# Design review: an antibody Fv against an Actinomycetes MerR family DNA-binding transcriptional regulator

Target sequence: MRIGEFAVRAGVSPRALRYYEQQGLLAARREANGYRAYEESDLRLVAEIRDLLAAGFTLEDTRPFVACLRAGHDSGAVCPDSVTVARRRLAEIDGEIRTLLTRRAEISAQLARACGGCAPGPAGRRPFDEGITR

Starting Fv, with each chain numbered sequentially: VH: EVKLQQSGAELARPGTSVKLSCKASGYTFPFYEMQWIKQRPGQGLEWIGAVDMGYGSTRFSQKFKGKATLTADKSSSTAYMQLSSLSSEDSAVYFCARARSGLFPSLRLKETYWGQGTSVTVSA VL: DIVMTQSQKFMSTSIGDRVSITCKASQNIYLLLAWYQQKPGQSPKLLIYSASTRATGVPDRFIGSESGTDFTLTISNMQSEDLADYFCQQGYDDPFAFGAGTKLELK

Predicted starting complex, target first:
């Protein structure tokens, strides 16, 4: 199928498809008239790329997942190189969580100083210090 | 528009088998899985299993292993569920539900569409 | 297997009321929860996915929220067409179990 029809079915722009091809993630065949031709099996590869990008992986990170699907697996996640990339992404997510928890604590402290313990929204008597639990 | 058309009502005798179908239309790409759900009269919903419409791989609730067999015909966009060794406990409405295939469960939940249901009645 | 508990089997309500339906997971399922509406003789309809995101075409009065393993579907101006059965479903691990359902009824 031509790039225009393929783009609609894959849910991506033709520009994104050309970029994926340039990066070696897709291998479109050229027809005699010079137009790109894509197969239905390529739709699965593009969908996997889209899902990974939406989950915060980089385009380079998608490469072992695409290779895993091309090797005939029904999931790009089962191959060893995909597992390695997923573990690194998990470590990055853990870091992001710690950063957000720090920001939350900083804003909580700012509210406590500005309000003197009467911050809008908190209904509880819990102090903002983590050293006290109920 | 995605549409799921299920096969008609089944009346069966105990000990026999029945094969239900679910055909997807309005979607020409087999990048989804077909899930099957049981609902007995006056009871809740039980997840039976799923078949990937592209690869044919299956997953089952342990309760339904040996009871249900799931298959997919990619060319016709049709999923099938065969229920074997029917008993009165198998009398129910059976739904198919289309869910997006992919690596991430949150994306699967986003695009779930349901068929109209097929009534199966097992009577002596 | 993950058990989804909807402790209220029936809830009486009135048109215009604010109604909250609860669902509890037996373990951490993160945000992987969906809410469905089912009217008599119909298939379930997806209302909420990812605990709090409304499906396309679902009115703003349907609000999903969570705290740990406790999940809540709130209807913030109950309409006559909202009288139905409501089910939660976890999407974390097979089998993707449903709660037993909560039926909304008029007082």
């Amino acid at each position: 199928m031509r790039i225009g029809e393929f783009a609609v079915r894959a849910g991506v722009s033709p520009r994104a498809l050309r970029y994926y091809e340039q990066q070696g993630l897709l291998a479109a065949r050229r027809e005699a008239n010079g137009y790109r031709a894509y197969e239905e099996s390529d739709l699965r590869l593009v969908a996997e790329i889209r899902d990974l990008l939406a989950a915060g992986f980089t385009l380079e990170d998608t490469r072992p997942f695409v290779a895993c699907l091309r090797a005939g697996h029904d999931s790009g996640a089962v191959c060893p190189d995909s597992v390695t990339v997923a573990r690194r992404r998990l470590a990055e997510i853990d870091g992001e969580i710690r950063t957000l928890l720090t920001r939350r604590a900083e804003i909580s402290a700012q509210l406590a100083r500005a309000c003197g313990g009467c911050a809008p929204g908190p209904a509880g008597r819990r102090p903002f210090d983590e050293g006290i639990t109920r | 528009e995605v549409k799921l058309q299920q096969s008609g009502a089944e009346l069966a005798r105990p000990g026999t088998s029945v094969k239900l179908s679910c055909k997807a239309s309005g979607y020409t790409f087999p990048f989804y899985e077909m899930q099957w759900i049981k609902q007995r009269p006056g009871q809740g919903l039980e997840w039976i299993g799923a078949v990937d419409m592209g690869y044919g791989s299956t997953r089952f609730s342990q309760k339904f292993k040996g009871k249900a067999t799931l298959t997919a015909d990619k060319s016709s966009s049709t999923a099938y569920m065969q229920l074997s060794s029917l008993s009165s406990e198998d009398s129910a409405v059976y739904f198919c539900a289309r869910a997006r295939s992919g690596l991430f469960p949150s994306l699967r939940l986003k695009e779930t569409y349901w068929g109209q249901g097929t009534s199966v009645t097992v009577s002596a | 297997d993950i058990v989804m508990t909807q402790s209220q089997k029936f809830m009486s309500t009135s048109i215009g009321d604010r109604v909250s339906i609860t669902c509890k997971a037996s373990q951490n399922i993160y945000l992987l929860l969906a809410w469905y509406q089912q009217k008599p003789g119909q298939s379930p309809k997806l209302l909420i996915y990812s605990a709090s995101t409304r499906a396309t075409g679902v009115p703003d009065r349907f609000i999903g929220s969570e705290s740990g393993t406790d999940f809540t579907l709130t209807i913030s101006n109950m309409q006559s067409e909202d009288l139905a059965d409501y089910f939660c479903q976890q999407g974390y691990d097979d089998p993707f179990a449903f709660g037993a359902g909560t039926k909304l009824e008029l007082k």

Nothing was measured in a laboratory: every structure and every verdict on a mutation was a computational prediction.

## Variant 1: VH p.Pro30Ile + p.Leu103Phe + p.Ser106Gly

The starting design served as the first template. Its VH Leu103, in CDR-H3, lay against target Glu48, Leu52, Phe65 and Ala77, while VH Pro30 in CDR-H1 and VH Ser106 in CDR-H3 had no lasting contact with the target.

The variant was predicted to bind far worse than the template and was dropped. It could not be placed reliably on the target, and no single mutation could be blamed.

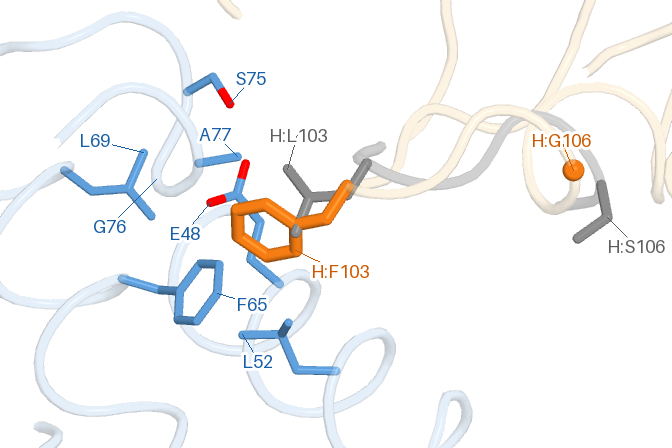
VH p.Leu103Phe + p.Ser106Gly, with old side chains in gray, new ones in orange and target residues, including Glu48, Leu52, Phe65 and Ala77, in blue. Dashes in these pictures mark polar contacts in a single prediction; the discussion ignores those that don't recur across predictions.

## Variant 2: VH p.Pro30Ile + p.Phe31Val + p.Pro105Arg

VH Phe31, in CDR-H1, rested on target Arg44 and Ala47. Neither its neighbour Pro30 nor Pro105 in CDR-H3 consistently touched the target.

Under this variant, the predicted interaction was favoured, and all three mutations entered the template. VH Ile30 reached target Glu40 and Leu43, and its backbone hydrogen-bonded to Arg44. VH Val31 kept the phenylalanine's partners, VH Arg105 found none, and VH Leu103 lost touch with target Glu48. Broader coverage of the target helix by CDR-H1 may have helped, but the mutations were not tested separately.

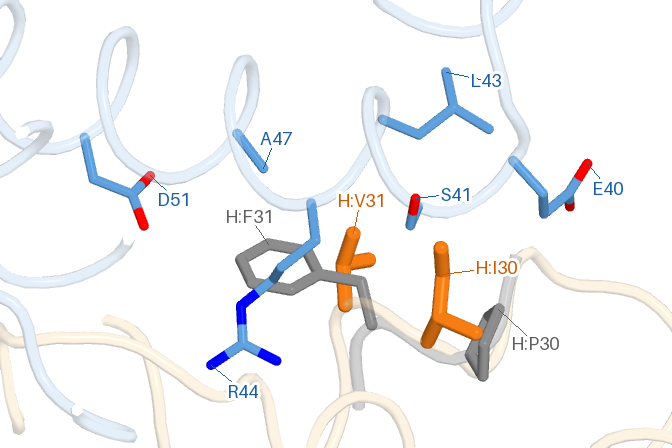
VH p.Pro30Ile + p.Phe31Val beside target Glu40, Leu43, Arg44 and Ala47.

## Variant 3: VH p.Arg100Val

VH Arg100, in CDR-H3, formed a salt bridge with Asp51 on a target helix.

When valine was modelled there, the complex was greatly destabilized, so arginine stayed. No dependable binding orientation emerged. Valine has neither the charge nor the reach to pair with the aspartate, which suggested that this bridge was an anchor.

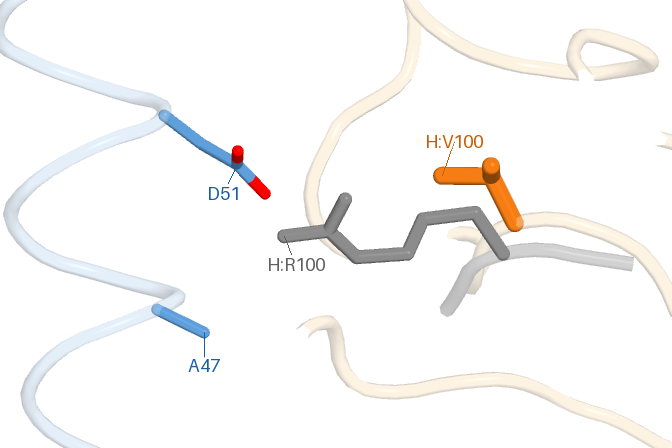
VH p.Arg100Val laid onto the template's pose, near target Ala47 and Asp51.

## Variant 4: VH p.Leu103Phe

In this template, VH Leu103 contacted target Phe65 and Ala77, both in helices.

With phenylalanine in its place, the complex was expected to form more readily, and the mutation was kept. VH Phe103 retained those partners, reached target Ala86 and made a backbone hydrogen bond to target Glu48. In CDR-H2, VH Tyr55 gained contact with target Gly72 and a hydrogen bond to the backbone of target Leu69, although VH Asp52 came close to the similarly charged target Asp74.

The larger ring probably filled this hydrophobic patch better. The same mutation had been part of variant 1, so the loss there may have come from VH p.Ser106Gly or from that particular combination.

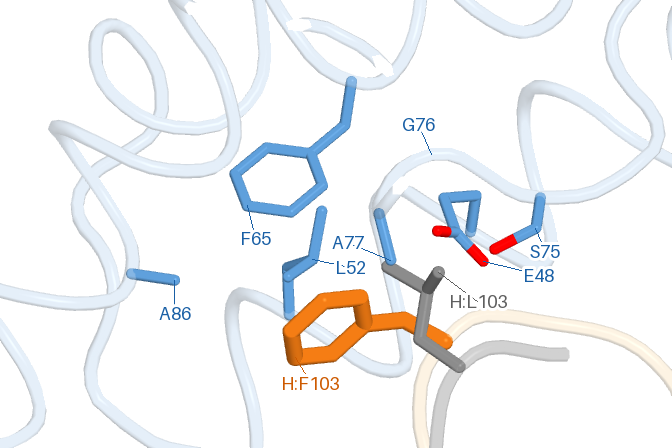
VH p.Leu103Phe among target Glu48, Phe65, Ala77 and Ala86.

## Variant 5: VH p.Tyr55Trp + VH p.Phe104Leu + VL p.Leu31Tyr

VH Tyr55 lay against target Arg44, Leu69 and the loop from Gly72 to Asp74, with a hydrogen bond to the Leu69 backbone. VH Phe104, in CDR-H3, covered target Asp51, Leu52, Ala55 and Phe57. VL Leu31, in CDR-L1, had no regular partner.

For this variant, the predicted strength of binding shrank sharply, and the template stood. No trustworthy complex was obtained. Losing the tyrosine hydroxyl or the broad phenylalanine ring could each have been costly, but neither could be separated from the VL change.

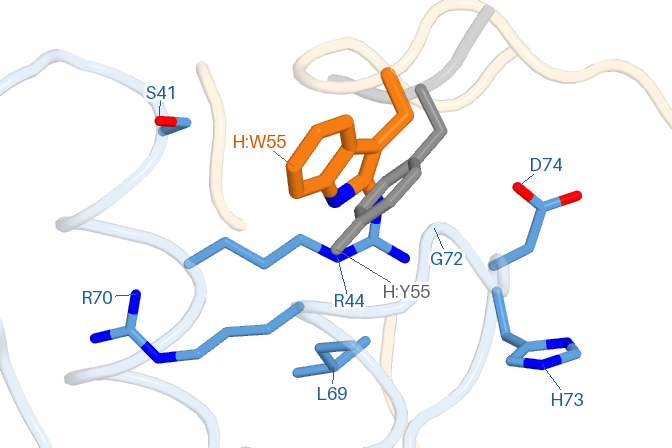
VH p.Tyr55Trp beside target Arg44, Leu69, Gly72, His73 and Asp74.

## Variant 6: VH p.Arg108Leu

VH Arg108, in CDR-H3, made no persistent target contact in this template.

The substitution reduced predicted affinity and was not kept. Leucine also stayed off the target, and VH Tyr55 gained a hydrogen bond to the backbone of target His73. These contacts did not explain the loss.

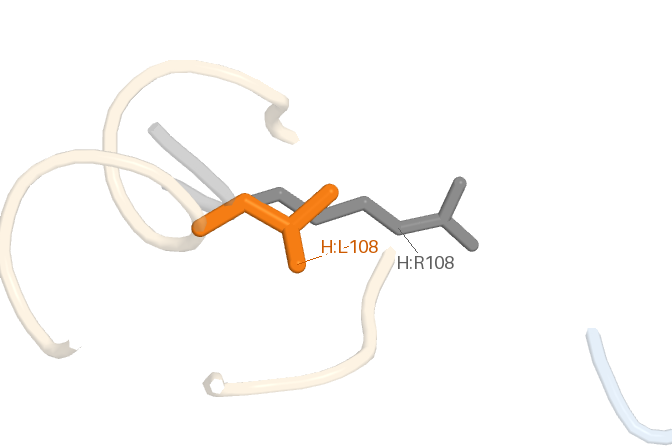
VH p.Arg108Leu, with no target residue near enough to be drawn.

## Variant 7: VH p.Ile30Leu

VH Ile30 now touched target Glu40 and Ser41, and its backbone hydrogen-bonded to target Arg44.

Against the template, the leucine variant was computed to be far worse, so isoleucine remained. Its position on the target was too uncertain to interpret. Both the original proline and the β-branched isoleucine restrict the backbone more than leucine does, so a change in loop shape was one possible cause.

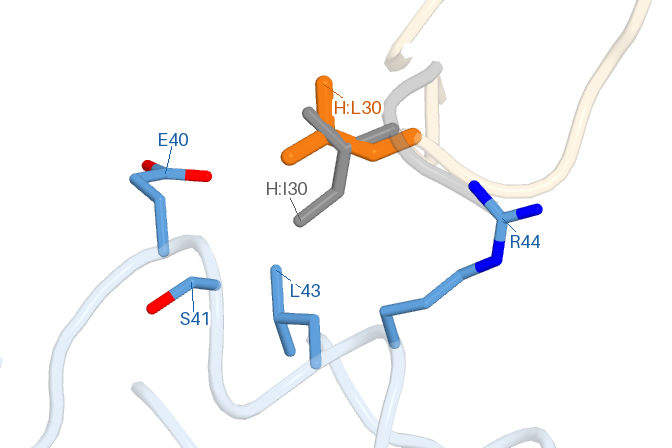
VH p.Ile30Leu next to target Glu40, Ser41, Leu43 and Arg44.

## Variant 8: VH p.Asp52His

VH Asp52, in CDR-H2, formed a salt bridge with target Arg44 while sitting near the negative charge of target Asp74.

With histidine there, the modelled interaction was strongly disfavoured, and the variant was discarded. No convincing arrangement of the complex was found. A bulkier, mostly neutral histidine cannot replace the salt bridge, which probably mattered more than any relief from repulsion.

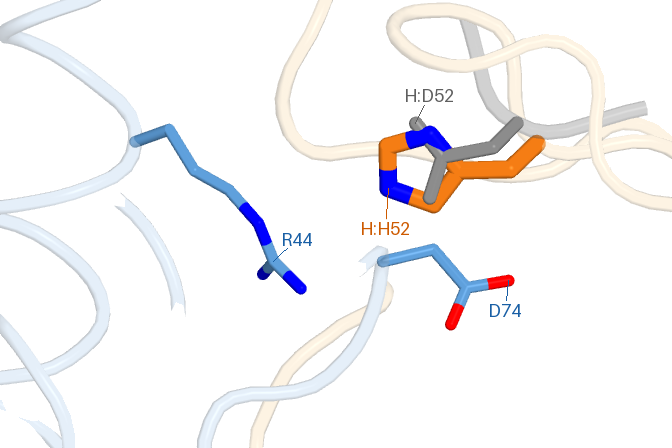
VH p.Asp52His with target Arg44 and Asp74.

## Variant 9: VH p.Val31Arg

VH Val31 sat against Arg44 and Ala47 on the target helix.

Modelling arginine at this position severely destabilized the complex, and valine was retained. The variant had no reliable placement. Phenylalanine and valine had both been accommodated here, so the likely difficulty was a long, positively charged side chain beside target Arg44.

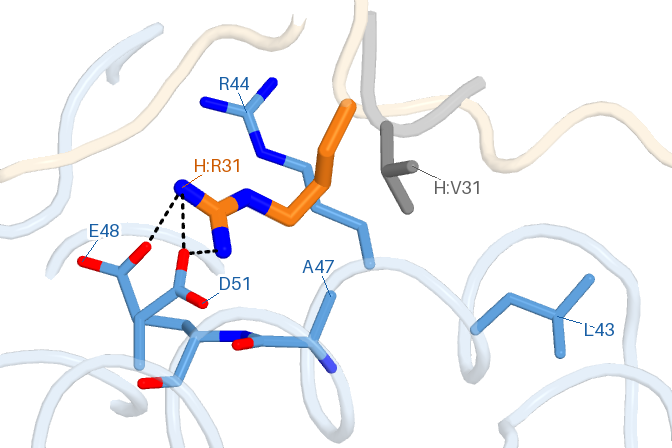
VH p.Val31Arg near target Leu43, Arg44, Ala47 and Glu48.

## Variant 10: VH p.Met53Ser

VH Met53, in CDR-H2, followed Asp52 in the chain but had no stable target contact of its own.

With serine there, the complex was predicted to form more readily, and this variant became the template. Serine did not engage the target either. However, in CDR-H3, VH Ser101 gained a hydrogen bond to target Arg44 and VH Arg105 a salt bridge with target Asp74, while VH Val31 lost contact with Arg44. The benefit appeared indirect, perhaps because a small polar residue let the loops settle differently.

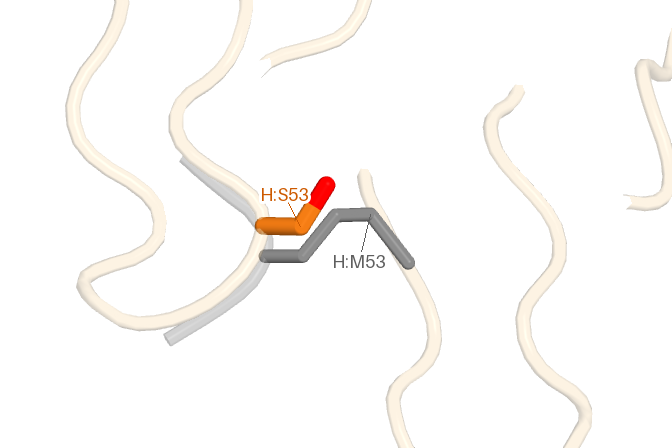
VH p.Met53Ser, with no target residue within drawing range.

## Variant 11: VH p.Ala99Ser

VH Ala99, at the base of CDR-H3, made no sustained contact with the target.

For the serine variant, computed binding strength shrank, so alanine stayed. Serine found no target partner, and the links from VH Ser101 to target Arg44, VH Phe103 to target Gly76 and VH Arg105 to target Asp74 disappeared. The added hydroxyl may have shifted the loop from its base.

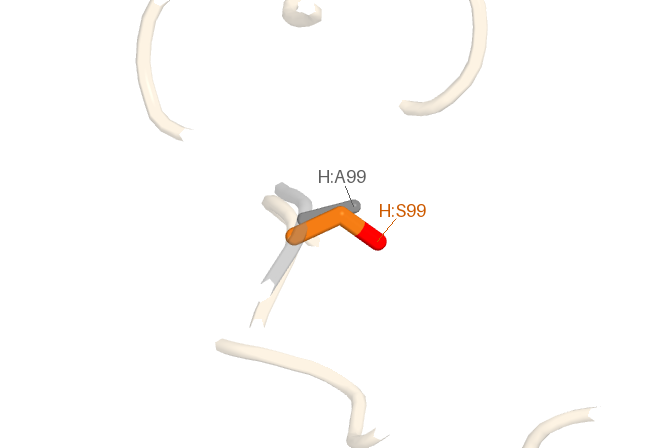
VH p.Ala99Ser, with no target residue close enough to appear.

## Variant 12: VH p.Met34Ile + p.Ala99Ser + p.Arg108Leu

VH Met34, in CDR-H1, and VH Ala99 had no regular target partners. In this template, VH Arg108 formed a salt bridge with target Asp51.

Together the substitutions reduced expected affinity, and none was kept. VH Ile34 and Ser99 stayed off the target, while Leu108 only grazed target Asp51. The lost salt bridge plausibly contributed, but the mutations at VH 99 and 108 had each been unfavourable alone, and the effect of VH p.Met34Ile remained unknown.

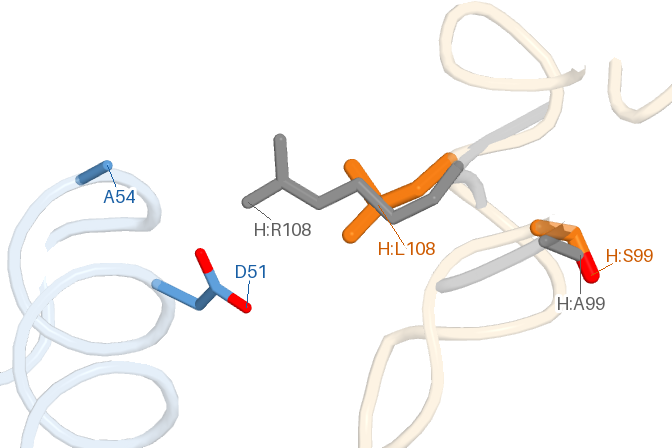
VH p.Ala99Ser + p.Arg108Leu with target Asp51 and Ala54.

## Variant 13: VH p.Ser57Arg

VH Ser57, in CDR-H2, hydrogen-bonded to Asp74 in a target loop.

The prediction for this variant was far worse than for the template, which was left unchanged. Arginine leaned against target Asp74 without forming a salt bridge. VH Tyr55 lost its hydrogen bond to target Leu69 and its contact with Gly72, and VH Asp52 no longer lay near Asp74. Despite its complementary charge, arginine was probably too large to let CDR-H2 sit close to this loop.

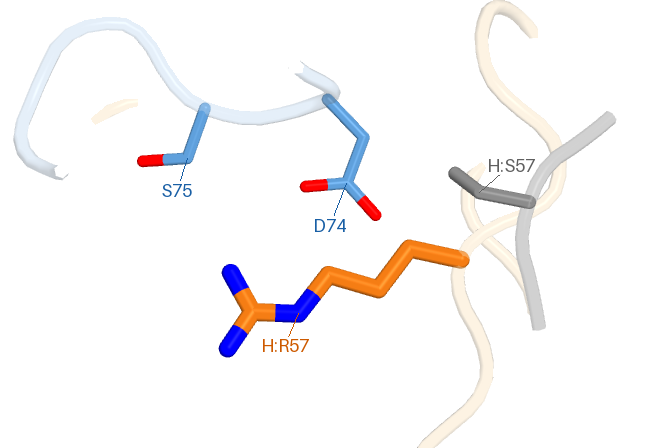
VH p.Ser57Arg beside target Asp74 and Ser75.

## Variant 14: VH p.Ser101Arg

VH Ser101, in CDR-H3, hydrogen-bonded to target Arg44.

Under this variant, the predicted interaction was heavily disfavoured, and serine was retained. The new arginine put a positive charge beside target Arg44 in place of the hydrogen bond. VH Val31 moved from target Ala47 to Leu43, and VH Tyr55 lost its packing against target Leu69 and Gly72. A new hydrogen bond from VH Thr28 to target Arg9 and contact between VH Phe103 and target Leu52 did not compensate. Repulsion probably pushed the interface out of register.

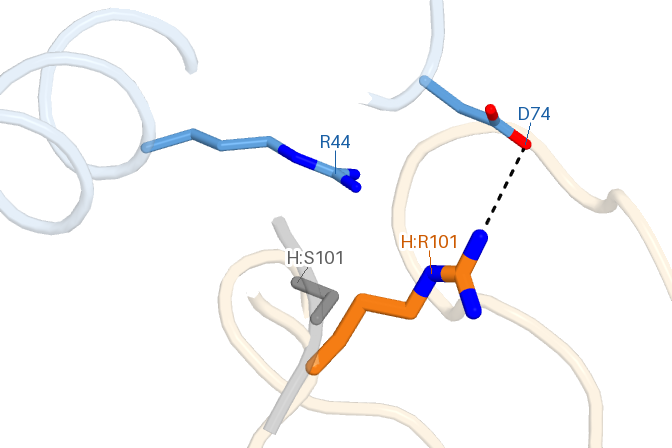
VH p.Ser101Arg with target Arg44 and Asp74.

## Variant 15: VH p.Phe103Tyr

VH Phe103 nestled against target Phe65, Gly76 and Ala77, with a backbone hydrogen bond to target Glu48.

When tyrosine was modelled, the complex was destabilized, so phenylalanine stayed. Tyrosine kept these contacts apart from Gly76. VH Val31 picked up target Leu43, but VH Arg105 lost its salt bridge with target Asp74. The hydroxyl was probably a poor match for this largely nonpolar patch.

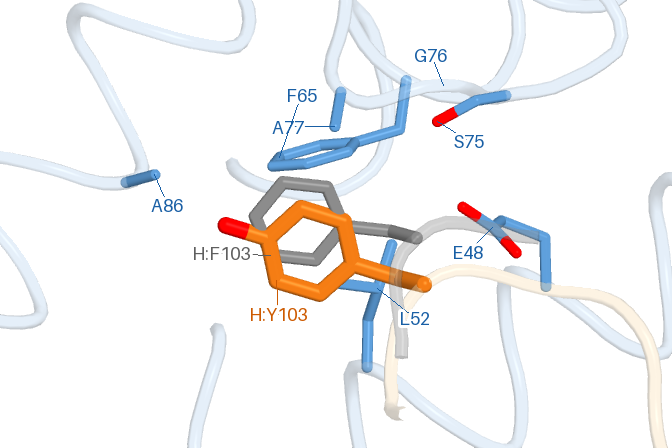
VH p.Phe103Tyr among target Glu48, Phe65, Gly76 and Ala77.

## The final design

The best design overall was variant 10: VH: EVKLQQSGAELARPGTSVKLSCKASGYTFIVYEMQWIKQRPGQGLEWIGAVDSGYGSTRFSQKFKGKATLTADKSSSTAYMQLSSLSSEDSAVYFCARARSGFFRSLRLKETYWGQGTSVTVSA VL: DIVMTQSQKFMSTSIGDRVSITCKASQNIYLLLAWYQQKPGQSPKLLIYSASTRATGVPDRFIGSESGTDFTLTISNMQSEDLADYFCQQGYDDPFAFGAGTKLELK

It carried VH p.Pro30Ile + p.Phe31Val + p.Met53Ser + p.Leu103Phe + p.Pro105Arg, with VL unchanged. It was predicted to bind far better than the starting design, although confidence in its modelled interface was only moderate.

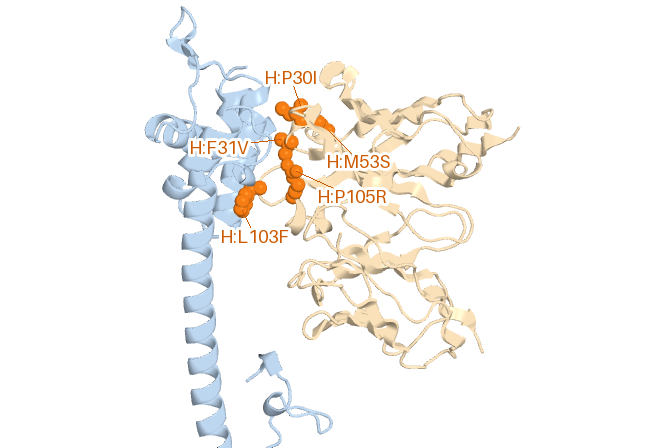
The whole final complex, with the target in pale blue, the binder in pale orange and side chains that differ from the start as orange spheres.

## What the predictions favoured

VH carried the final interface, and the predictions favoured closely matched partners for the target's charges. Target Asp51 paired with VH Arg100 and Arg108, target Arg44 with VH Asp52 and Ser101, and target Asp74 with VH Ser57 and Arg105.

Ring side chains supplied much of the packing. At VH 103, phenylalanine was preferred to leucine or tyrosine against target Phe65 and Ala77. VH Phe104 covered target Leu52 and Ala55, and VH Tyr55 lay along the target loop from Gly72 to Asp74, though neither was mutated alone. Nonpolar VH Ile30 and Val31, with Thr28, met the target helix from Glu40 to Ala47. Away from direct contact, serine was preferred to methionine at VH 53, and alanine to serine at VH 99.

The predictions argued against removing the charges at VH 52, 100 or 108, placing leucine at VH 30, putting arginine near target Arg44 at VH 31 or 101, and replacing the small VH Ser57 with a bulky arginine.